Student: Which surface of the target does this antibody Fv cover?

Tutor: The target is a DUF960 domain-containing protein from Bacillus, and the binder covers one face of a helix together with a nearby strand and its flanking loops. Every structure and every effect on binding here comes from computational prediction rather than measurement.

Student: Here is the target sequence: MKIFNLYRQCYGTASIDKILPSIITKSIWDFFKTQIIMRSNTKSLLSYKHIFNLKLEDNYLVLNYQQENLDFEIRSKTNVIVDNLPMEQSIWIIDNGKSFIMMLPSDY

And here is the starting binder: VH: EVQLQQSGAELARPGASVKLSCKASGYTFTYNEMQWVKQRPGQGLEWIGAINPNSGYTRYIQNFKGKATLTADKSSSTAYMQLSSLASEDSAVYYCARLEYWFPFPYFDYWGQGTSVTVSS VL: DIVMTQSPASLSMAIGEKVTIRCITSTDVLKALNWYQQKPGEPPKLLISEATKLQPGVPSRFSSSGYGTDFVFTIENMLSEDVADYYCLQLFDEPFTFGGGTKLEIK

Predicted starting complex, target first:
């Protein structure tokens, strides 16, 4: 049932904790949870893999989000001020059926 | 400054097709979905569909499937809507509107000025 | 499709009076509800996003409250420049749907 997905545990890999400040990982988690809520209502197919690419615009964090195998993406502006980002790379959230896990592609 | 400049009024005969344009400026065109909305004279607003201008991915409300075709041209920063098999009920003002995600919920922040389509016998 | 019930359909108010417009959704839309103002011959203008967030440059006499299925839009101290049509819009799930609109006039 779609509602039970909202209560699953959310973990980050050690690689994520090393590379990303907690304000950025919190922003990704908050955005992701909102997307799950909005899409849990039956019509939206939810991928097991959710892909985030981070950017800065005028020192504000911008999230580019897409689900694997779905042909769309969402660019979301945040109010989070960031001086710099780590080297550009994809950040994944993987749904393994029991938990949501934030990781680098190399952690998979 | 973000602007959405729509093409001029259209006068068409029943059964014809028209292609409306919406030229975007003041932002990176591929960063935001473009929405299309219909408003018949003296009536409310009806969402037609949307296009992701980066991927070309489209969605339509059911009663516009086969009626409307959305496209986008990245090189000119222009979104298009073609309306086919025009009938009197297609006479309306058509708006383009930009979808923005200012975390965590989306909204239509900028609208074009509207294009009037009149279908006359 | 999410059905939007907006009331009243029309409203005549005197300058300085309080305007109240309601929008009820058939399904929980969280805070994914916006309010638009449309003056004759103009496109809609976003006044309030995220159910309660007043857009920059919009006068503070405009406000909105609500969450989930029941939303209320308010104009304190109506001015003549507030004569317009008003619409709620849900952006929770496609197809995106508007309320039927409220025509606001001066009494």
């Amino acid at each position: 049932m779609k509602i039970f997905n909202l209560y699953r545990q959310c973990y980050g890999t050690a690689s994520i904790d090393k590379i990303l400040p907690s304000i950025i990982t919190k922003s990704i988690w908050d955005f992701f949870k909102t997307q799950i809520i909005m899409r849990s209502n039956t019509k939206s197919l939810l991928s097991y893999k959710h892909i985030f690419n981070l950017k800065l615009e005028d020192n504000y964090l911008v999230l580019n989000y897409q689900q694997e195998n779905l042909d769309f993406e969402i660019r979301s502006k945040t109010n989070v001020i960031v001086d710099n980002l780590p080297m550009e790379q994809s950040i994944w959230i993987i749904d393994n059926g029991k938990s949501f896990i934030m990781m680098l592609p190399s952690d998979y | 400054e973000v602007q959405l400049q729509q093409s001029g009024a259209e006068l068409a005969r029943p059964g014809a097709s028209v292609k409306l344009s919406c030229k975007a400026s003041g932002y990176t065109f591929t960063y935001n979905e473009m929405q299309w909305v219909k408003q018949r004279p003296g009536q409310g607003l009806e969402w037609i569909g949307a296009i992701n201008p980066n991927s070309g991915y489209t969605r339509y409300i059911q009663n516009f499937k086969g009626k409307a075709t959305l496209t986008a041209d990245k090189s000119s920063s222009t979104a298009y809507m073609q309306l086919s098999s025009l009938a009197s009920e297609d006479s309306a003002v058509y708006y383009c509107a930009r979808l923005e995600y200012w975390f965590p919920f989306p909204y239509f922040d900028y609208w074009g000025q509207g294009t009037s389509v009149t279908v006359s016998s | 499709d999410i059905v939007m019930t907006q009331s009243p359909a029309s409203l005549s108010m005197a300058i300085g009076e309080k305007v109240t417009i309601r929008c009820i959704t058939s399904t929980d839309v969280l805070k994914a509800l916006n309010w638009y103002q449309q003056k004759p011959g103009e496109p809609p203008k976003l006044l309030i996003s995220e159910a309660t967030k007043l857009q920059p440059g919009v006068p503070s006499r405009f406000s909105s409250s609500g969450y989930g299925t029941d939303f209320v839009f308010t104009i304190e101290n109506m001015l003549s420049e507030d004569v317009a049509d008003y619409y709620c819009l849900q952006l929770f799930d496609e197809p995106f749907t508007f309320g039927g609109g409220t025509k606001l006039e001066i009494k």

Numbering runs sequentially along each chain, with no antibody scheme. Would you expect heavy Y31G to destabilise the complex?

Tutor: No, the complex is predicted to be stabilised, and this design becomes the current lead. In CDR-H1, heavy Tyr31 rests against target Arg75, whereas glycine hydrogen-bonds to that arginine through its backbone. Removing the ring may let the loop settle closer. Heavy Asn52 also gains a hydrogen bond to target Glu73, heavy Tyr57 gains one to the backbone of target Asp71, and heavy Trp102 reaches target Tyr60, though heavy Pro104 leaves target Thr34.

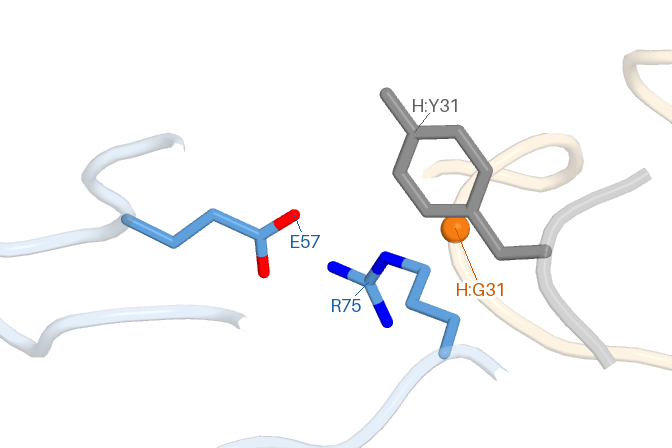
Heavy Y31G is shown with the old side chain in gray, the new residue in orange, and target Glu57 and Arg75 in blue. Here and below, any dashes link polar atoms that lie close in one sampled model; some don't hold up in repeat predictions, and the text doesn't count them.

Student: Is heavy Y101F + F103S an improvement over the current lead?

Tutor: No, it is a predicted step backward. Both positions are in CDR-H3. Heavy Phe101 keeps the tyrosine's contacts with the target strand. Heavy Ser103 keeps the backbone hydrogen bonds to target Ser76 and Lys77 and touches Thr78, but the ring's packing against target Asp30 and Phe31 is gone, and the binder shifts. That loss is a plausible cause, although the mutations are not separated here.

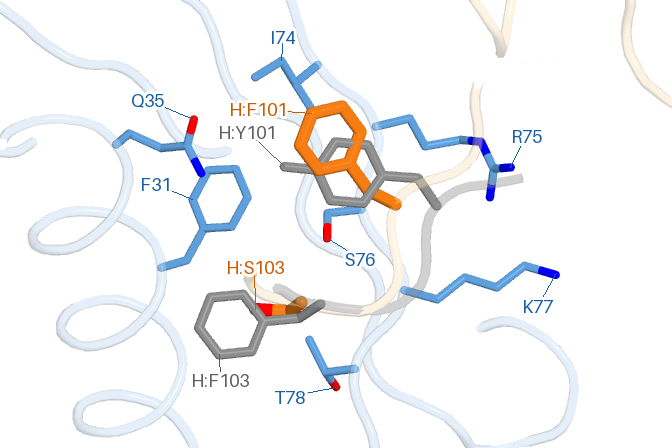
Heavy Y101F + F103S is shown with target Phe31, Gln35 and Ile74 through Thr78.

Student: Choose one label for light D93N: beneficial, detrimental or neutral.

Tutor: Beneficial, by prediction, so it joins heavy Y31G in the current lead. In CDR-L3, light Asp93 forms a salt bridge with target Arg39 and touches Thr42. Asparagine instead hydrogen-bonds to target Asn41 and the backbone of Met38. Its amide can donate hydrogen bonds, which a carboxylate cannot, and that may suit this end of the helix. Heavy Tyr101 also gains a hydrogen bond to target Gln35, and heavy Phe105 moves from target Thr34 to Met38, while the recent bonds from heavy Asn52 and Tyr57 disappear.

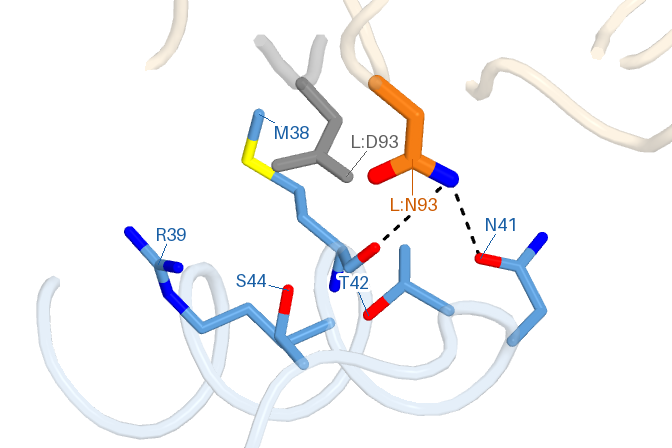
Light D93N is shown with target Met38, Arg39, Asn41 and Thr42.

Student: Does heavy N52D outperform the current lead at binding?

Tutor: No, it is predicted to underperform badly. Heavy Asn52, in CDR-H2, only grazes target Glu73, and the aspartate design cannot be placed reliably on the target. A new negative charge beside that glutamate could be repelled, but there are no dependable new contacts to confirm it.

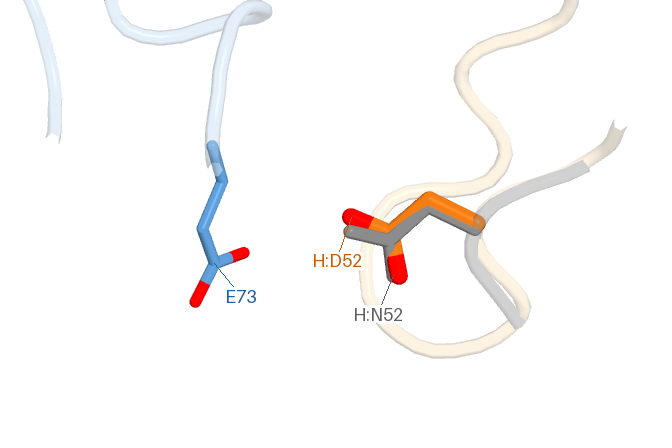
Heavy N52D is laid onto the earlier design's pose beside target Glu73.

Student: Is the heavy F105L design a stronger binder?

Tutor: No, it is expected to be much weaker. Heavy Phe105 lies against target Met38, and with leucine no trustworthy arrangement of the complex emerges. Methionine packs well on aromatic faces, so a smaller, branched side chain may be a poor substitute even though it is hydrophobic.

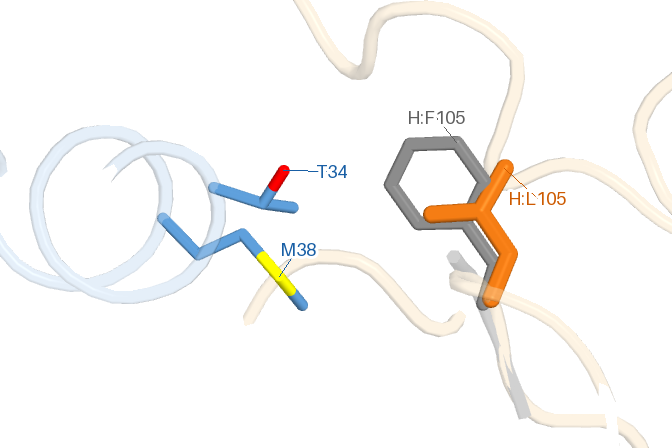
Heavy F105L is laid onto the earlier design's pose beside target Thr34 and Met38.

Student: Would you expect heavy Y101F alone to destabilise the complex?

Tutor: Yes, the modelled complex is less stable. Phenylalanine preserves the packing on target Ile74 and Ser76 and the backbone bond to Lys77, but has no hydroxyl for target Gln35. Heavy Phe105 and light Asn93 also lose their contacts with target Met38, while a few contacts form elsewhere. The hydroxyl may help hold this design against the helix.

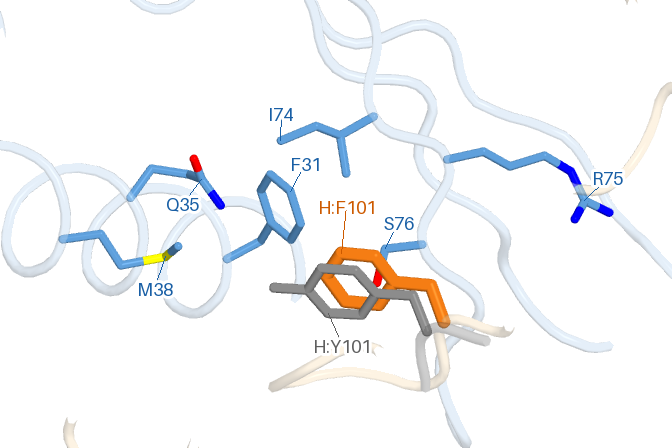
Heavy Y101F is shown with target Phe31, Gln35, Met38, Ile74 and Ser76.

Student: Is light F92Y an improvement over the current lead?

Tutor: No, the prediction makes it a step backward. Light Phe92, in CDR-L3, sits against target Ile37 and Met38. Tyrosine stays on Met38 and hydrogen-bonds to target Asn41, but gives up Ile37, and light Asn93 loses its bond to the target backbone. The new polar contact apparently does not repay those losses.

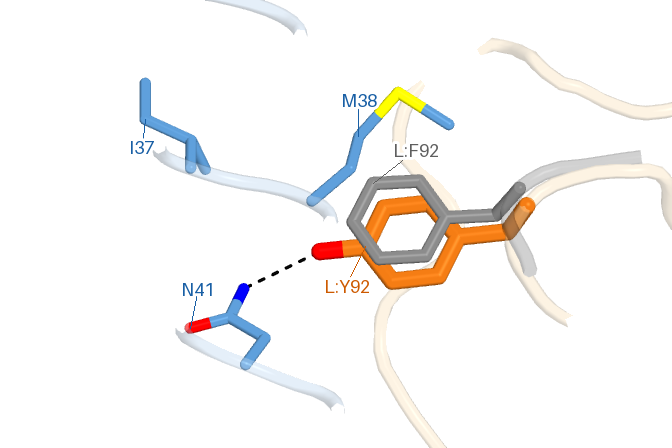
Light F92Y is shown with target Ile37, Met38 and Asn41.

Student: Which label fits heavy E100H + Y101T: beneficial, detrimental or neutral?

Tutor: Strongly detrimental, as computed. In the current lead, heavy Glu100 forms a salt bridge with target Lys77, while heavy Tyr101 lies on the strand and reaches target Gln35. The mutated binder has no reliable placement. Histidine removes the negative charge and threonine removes the ring, and either or both could be responsible.

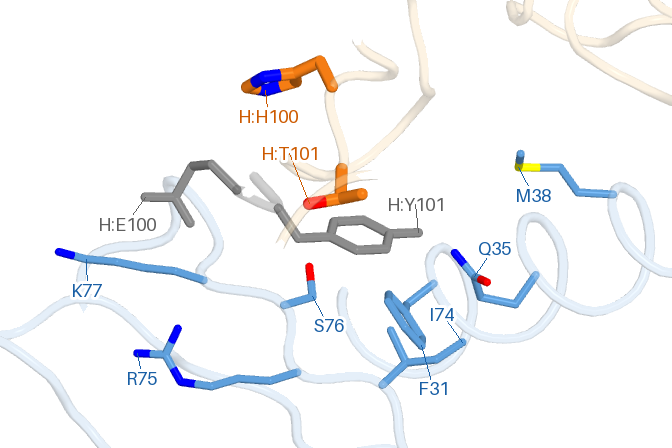
Heavy E100H + Y101T is shown with target Gln35, Ile74, Ser76 and Lys77.

Student: Does heavy Y57G + light L91P outperform the current lead?

Tutor: Yes, it is predicted to outperform it, and both mutations are carried forward. Heavy Tyr57 touches target Asp71 and light Leu91 just brushes target Met38, whereas neither replacement keeps a steady hold on the target. The gains lie elsewhere: light Thr27 and the backbone of light Asp28, in CDR-L1, engage target Asn41, and heavy Phe105 adds target Thr34. Meanwhile heavy Tyr101 loses target Gln35, light Phe92 loses target Ile37, and light Asn93 loses the backbone of target Met38. Glycine loosens a backbone and proline restricts it, so the loops may be resettling, but neither mutation can take the credit alone.

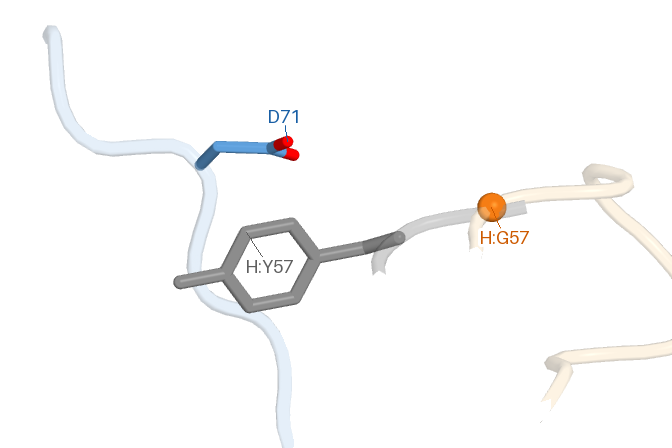
Heavy Y57G is shown with target Asp71.

Student: Is heavy F103Y + light N93D a stronger binder?

Tutor: No, its predicted binding is far weaker. Heavy Phe103 now nestles against target Asp30, Phe31 and Thr34, while light Asn93 hydrogen-bonds to target Arg39 and touches Thr42. The new complex is too uncertain to read contacts from. An added hydroxyl may crowd the ring's site, and the light mutation reverses an earlier gain, but their shares are unknown.

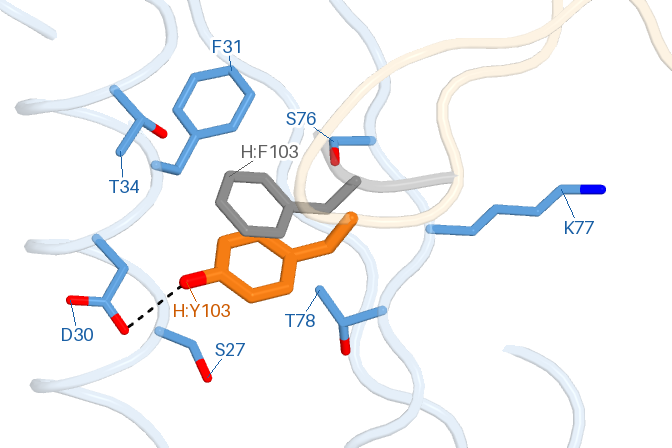
Heavy F103Y is shown with target Asp30, Phe31, Thr34, Ser76 and Lys77.

Student: Would you expect heavy E100F + F105Y to destabilise the complex?

Tutor: Yes, severe destabilisation is predicted, with no convincing way for the binder to dock. Phenylalanine cannot replace the salt bridge from heavy Glu100 to target Lys77, and tyrosine adds a polar group where heavy Phe105 meets target Thr34 and Met38. Both designs lacking that glutamate fare badly, which suggests the charge matters, though each carries another mutation.

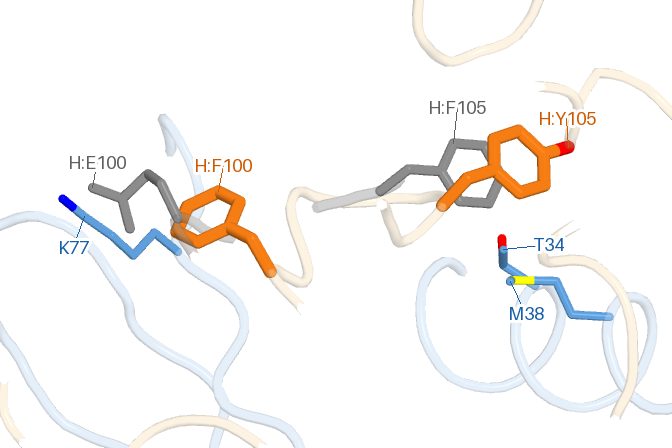
Heavy E100F + F105Y is shown with target Thr34, Met38 and Lys77.

Student: Does light F92L improve on the current lead?

Tutor: No, it is a large step backward in the predictions. Light Phe92 spans target Met38, Asn41 and Thr42 in this lead, while leucine reaches only Met38. Heavy Phe103 also loses its backbone bond to target Ser76, although heavy Tyr101 gains target Phe31 and Gln35. Taken with the tyrosine result, this suggests that the site prefers a broad ring without a polar tip.

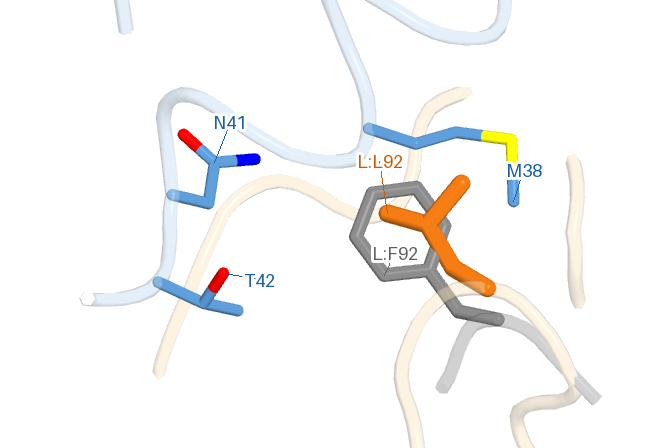
Light F92L is shown with target Met38, Asn41 and Thr42.

Student: Is heavy Y101L beneficial, detrimental or neutral?

Tutor: It is predicted to be highly detrimental. Heavy Tyr101 covers target Ile74 and Ser76 and pairs its backbone with Lys77, whereas the leucine design finds no dependable position. Phenylalanine costs less in an earlier lead, so I infer that the flat ring matters more than the hydroxyl, perhaps by keeping the backbones aligned.

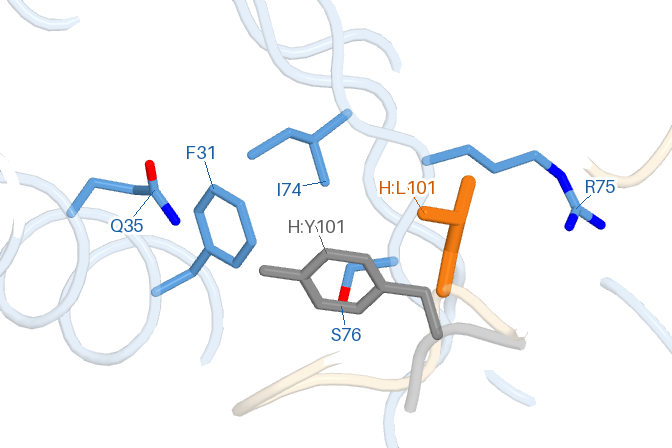
Heavy Y101L is laid onto the earlier design's pose beside target Phe31, Gln35, Ile74 and Ser76.

Student: Does heavy F103N + light N93P outperform the current lead?

Tutor: No, it is computed to underperform by a wide margin. Heavy Asn103 keeps the backbone bond to target Lys77, touches Thr78 and bonds to the backbone of Ser27, but abandons target Asp30, Phe31 and Thr34. Light Pro93 touches target Met38 and loses the asparagine's hydrogen bond to target Arg39. The binder shifts, and heavy Gly31 lets go of target Arg75. Either mutation could drive the decline.

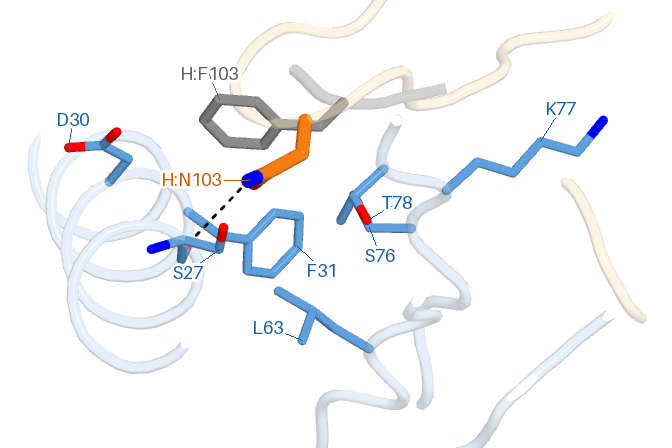
Heavy F103N is shown with target Ser27, Asp30, Phe31, Lys77 and Thr78.

Student: Is heavy G31D + W102Y a stronger binder?

Tutor: No, it is modelled as weaker. Heavy Asp31 replaces glycine's backbone bond with a salt bridge to target Arg75. Heavy Tyr102 keeps the tryptophan's packing along target Lys77, Thr78 and Asn79 and bonds to the Thr78 backbone, but no longer reaches target Tyr60. Light Thr27, Asp28 and Phe92 all lose target Asn41. These losses may outweigh the new polar contacts, though neither mutation is isolated.

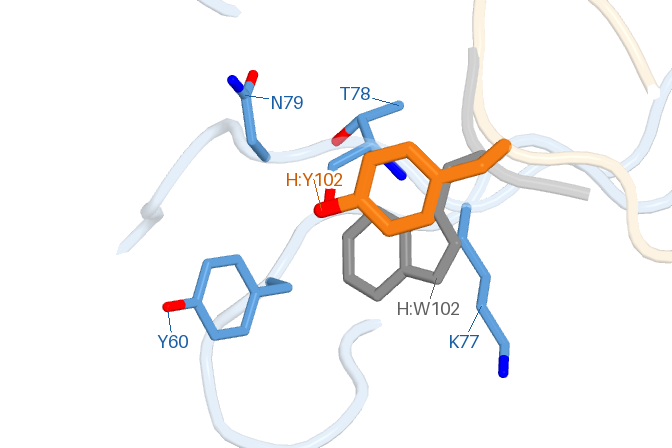
Heavy W102Y is shown with target Tyr60, Lys77, Thr78 and Asn79.

Student: Which design is best overall?

Tutor: The one carrying heavy Y31G + Y57G and light L91P + D93N. It is predicted to bind far better than the starting design, with moderate confidence in its interface. Its sequence is: VH: EVQLQQSGAELARPGASVKLSCKASGYTFTGNEMQWVKQRPGQGLEWIGAINPNSGGTRYIQNFKGKATLTADKSSSTAYMQLSSLASEDSAVYYCARLEYWFPFPYFDYWGQGTSVTVSS VL: DIVMTQSPASLSMAIGEKVTIRCITSTDVLKALNWYQQKPGEPPKLLISEATKLQPGVPSRFSSSGYGTDFVFTIENMLSEDVADYYCLQPFNEPFTFGGGTKLEIK

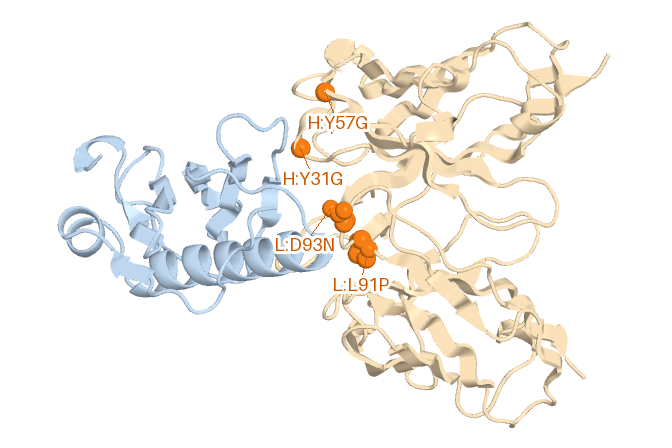
The whole final complex is shown with the target in pale blue, the binder in pale orange, and side chains that differ from the start as orange spheres.

Student: So what does this target want from a binder?

Tutor: The predictions favor a CDR-H3 that bridges strand and helix, with the backbones of heavy Tyr101 and Phe103 bonded to target Lys77. Along the strand, they favor tyrosine at heavy 101 and, on the evidence of paired mutations, an acid at heavy 100 for target Lys77 and tryptophan at heavy 102 to reach target Tyr60. Along the helix, from target Asp30 to Thr42, they favor phenylalanine at heavy 105, light 92 and probably heavy 103. Around that core they favor glycine at heavy 31, a neutral amide at light 93, and heavy Gly57 together with light Pro91.

They argue against swapping the interface rings for leucine or small polar residues, adding hydroxyls to the rings facing the helix, and placing an acid at heavy 52 near target Glu73. In these predictions, a new hydrogen bond or salt bridge is a poor trade for aromatic packing in the core.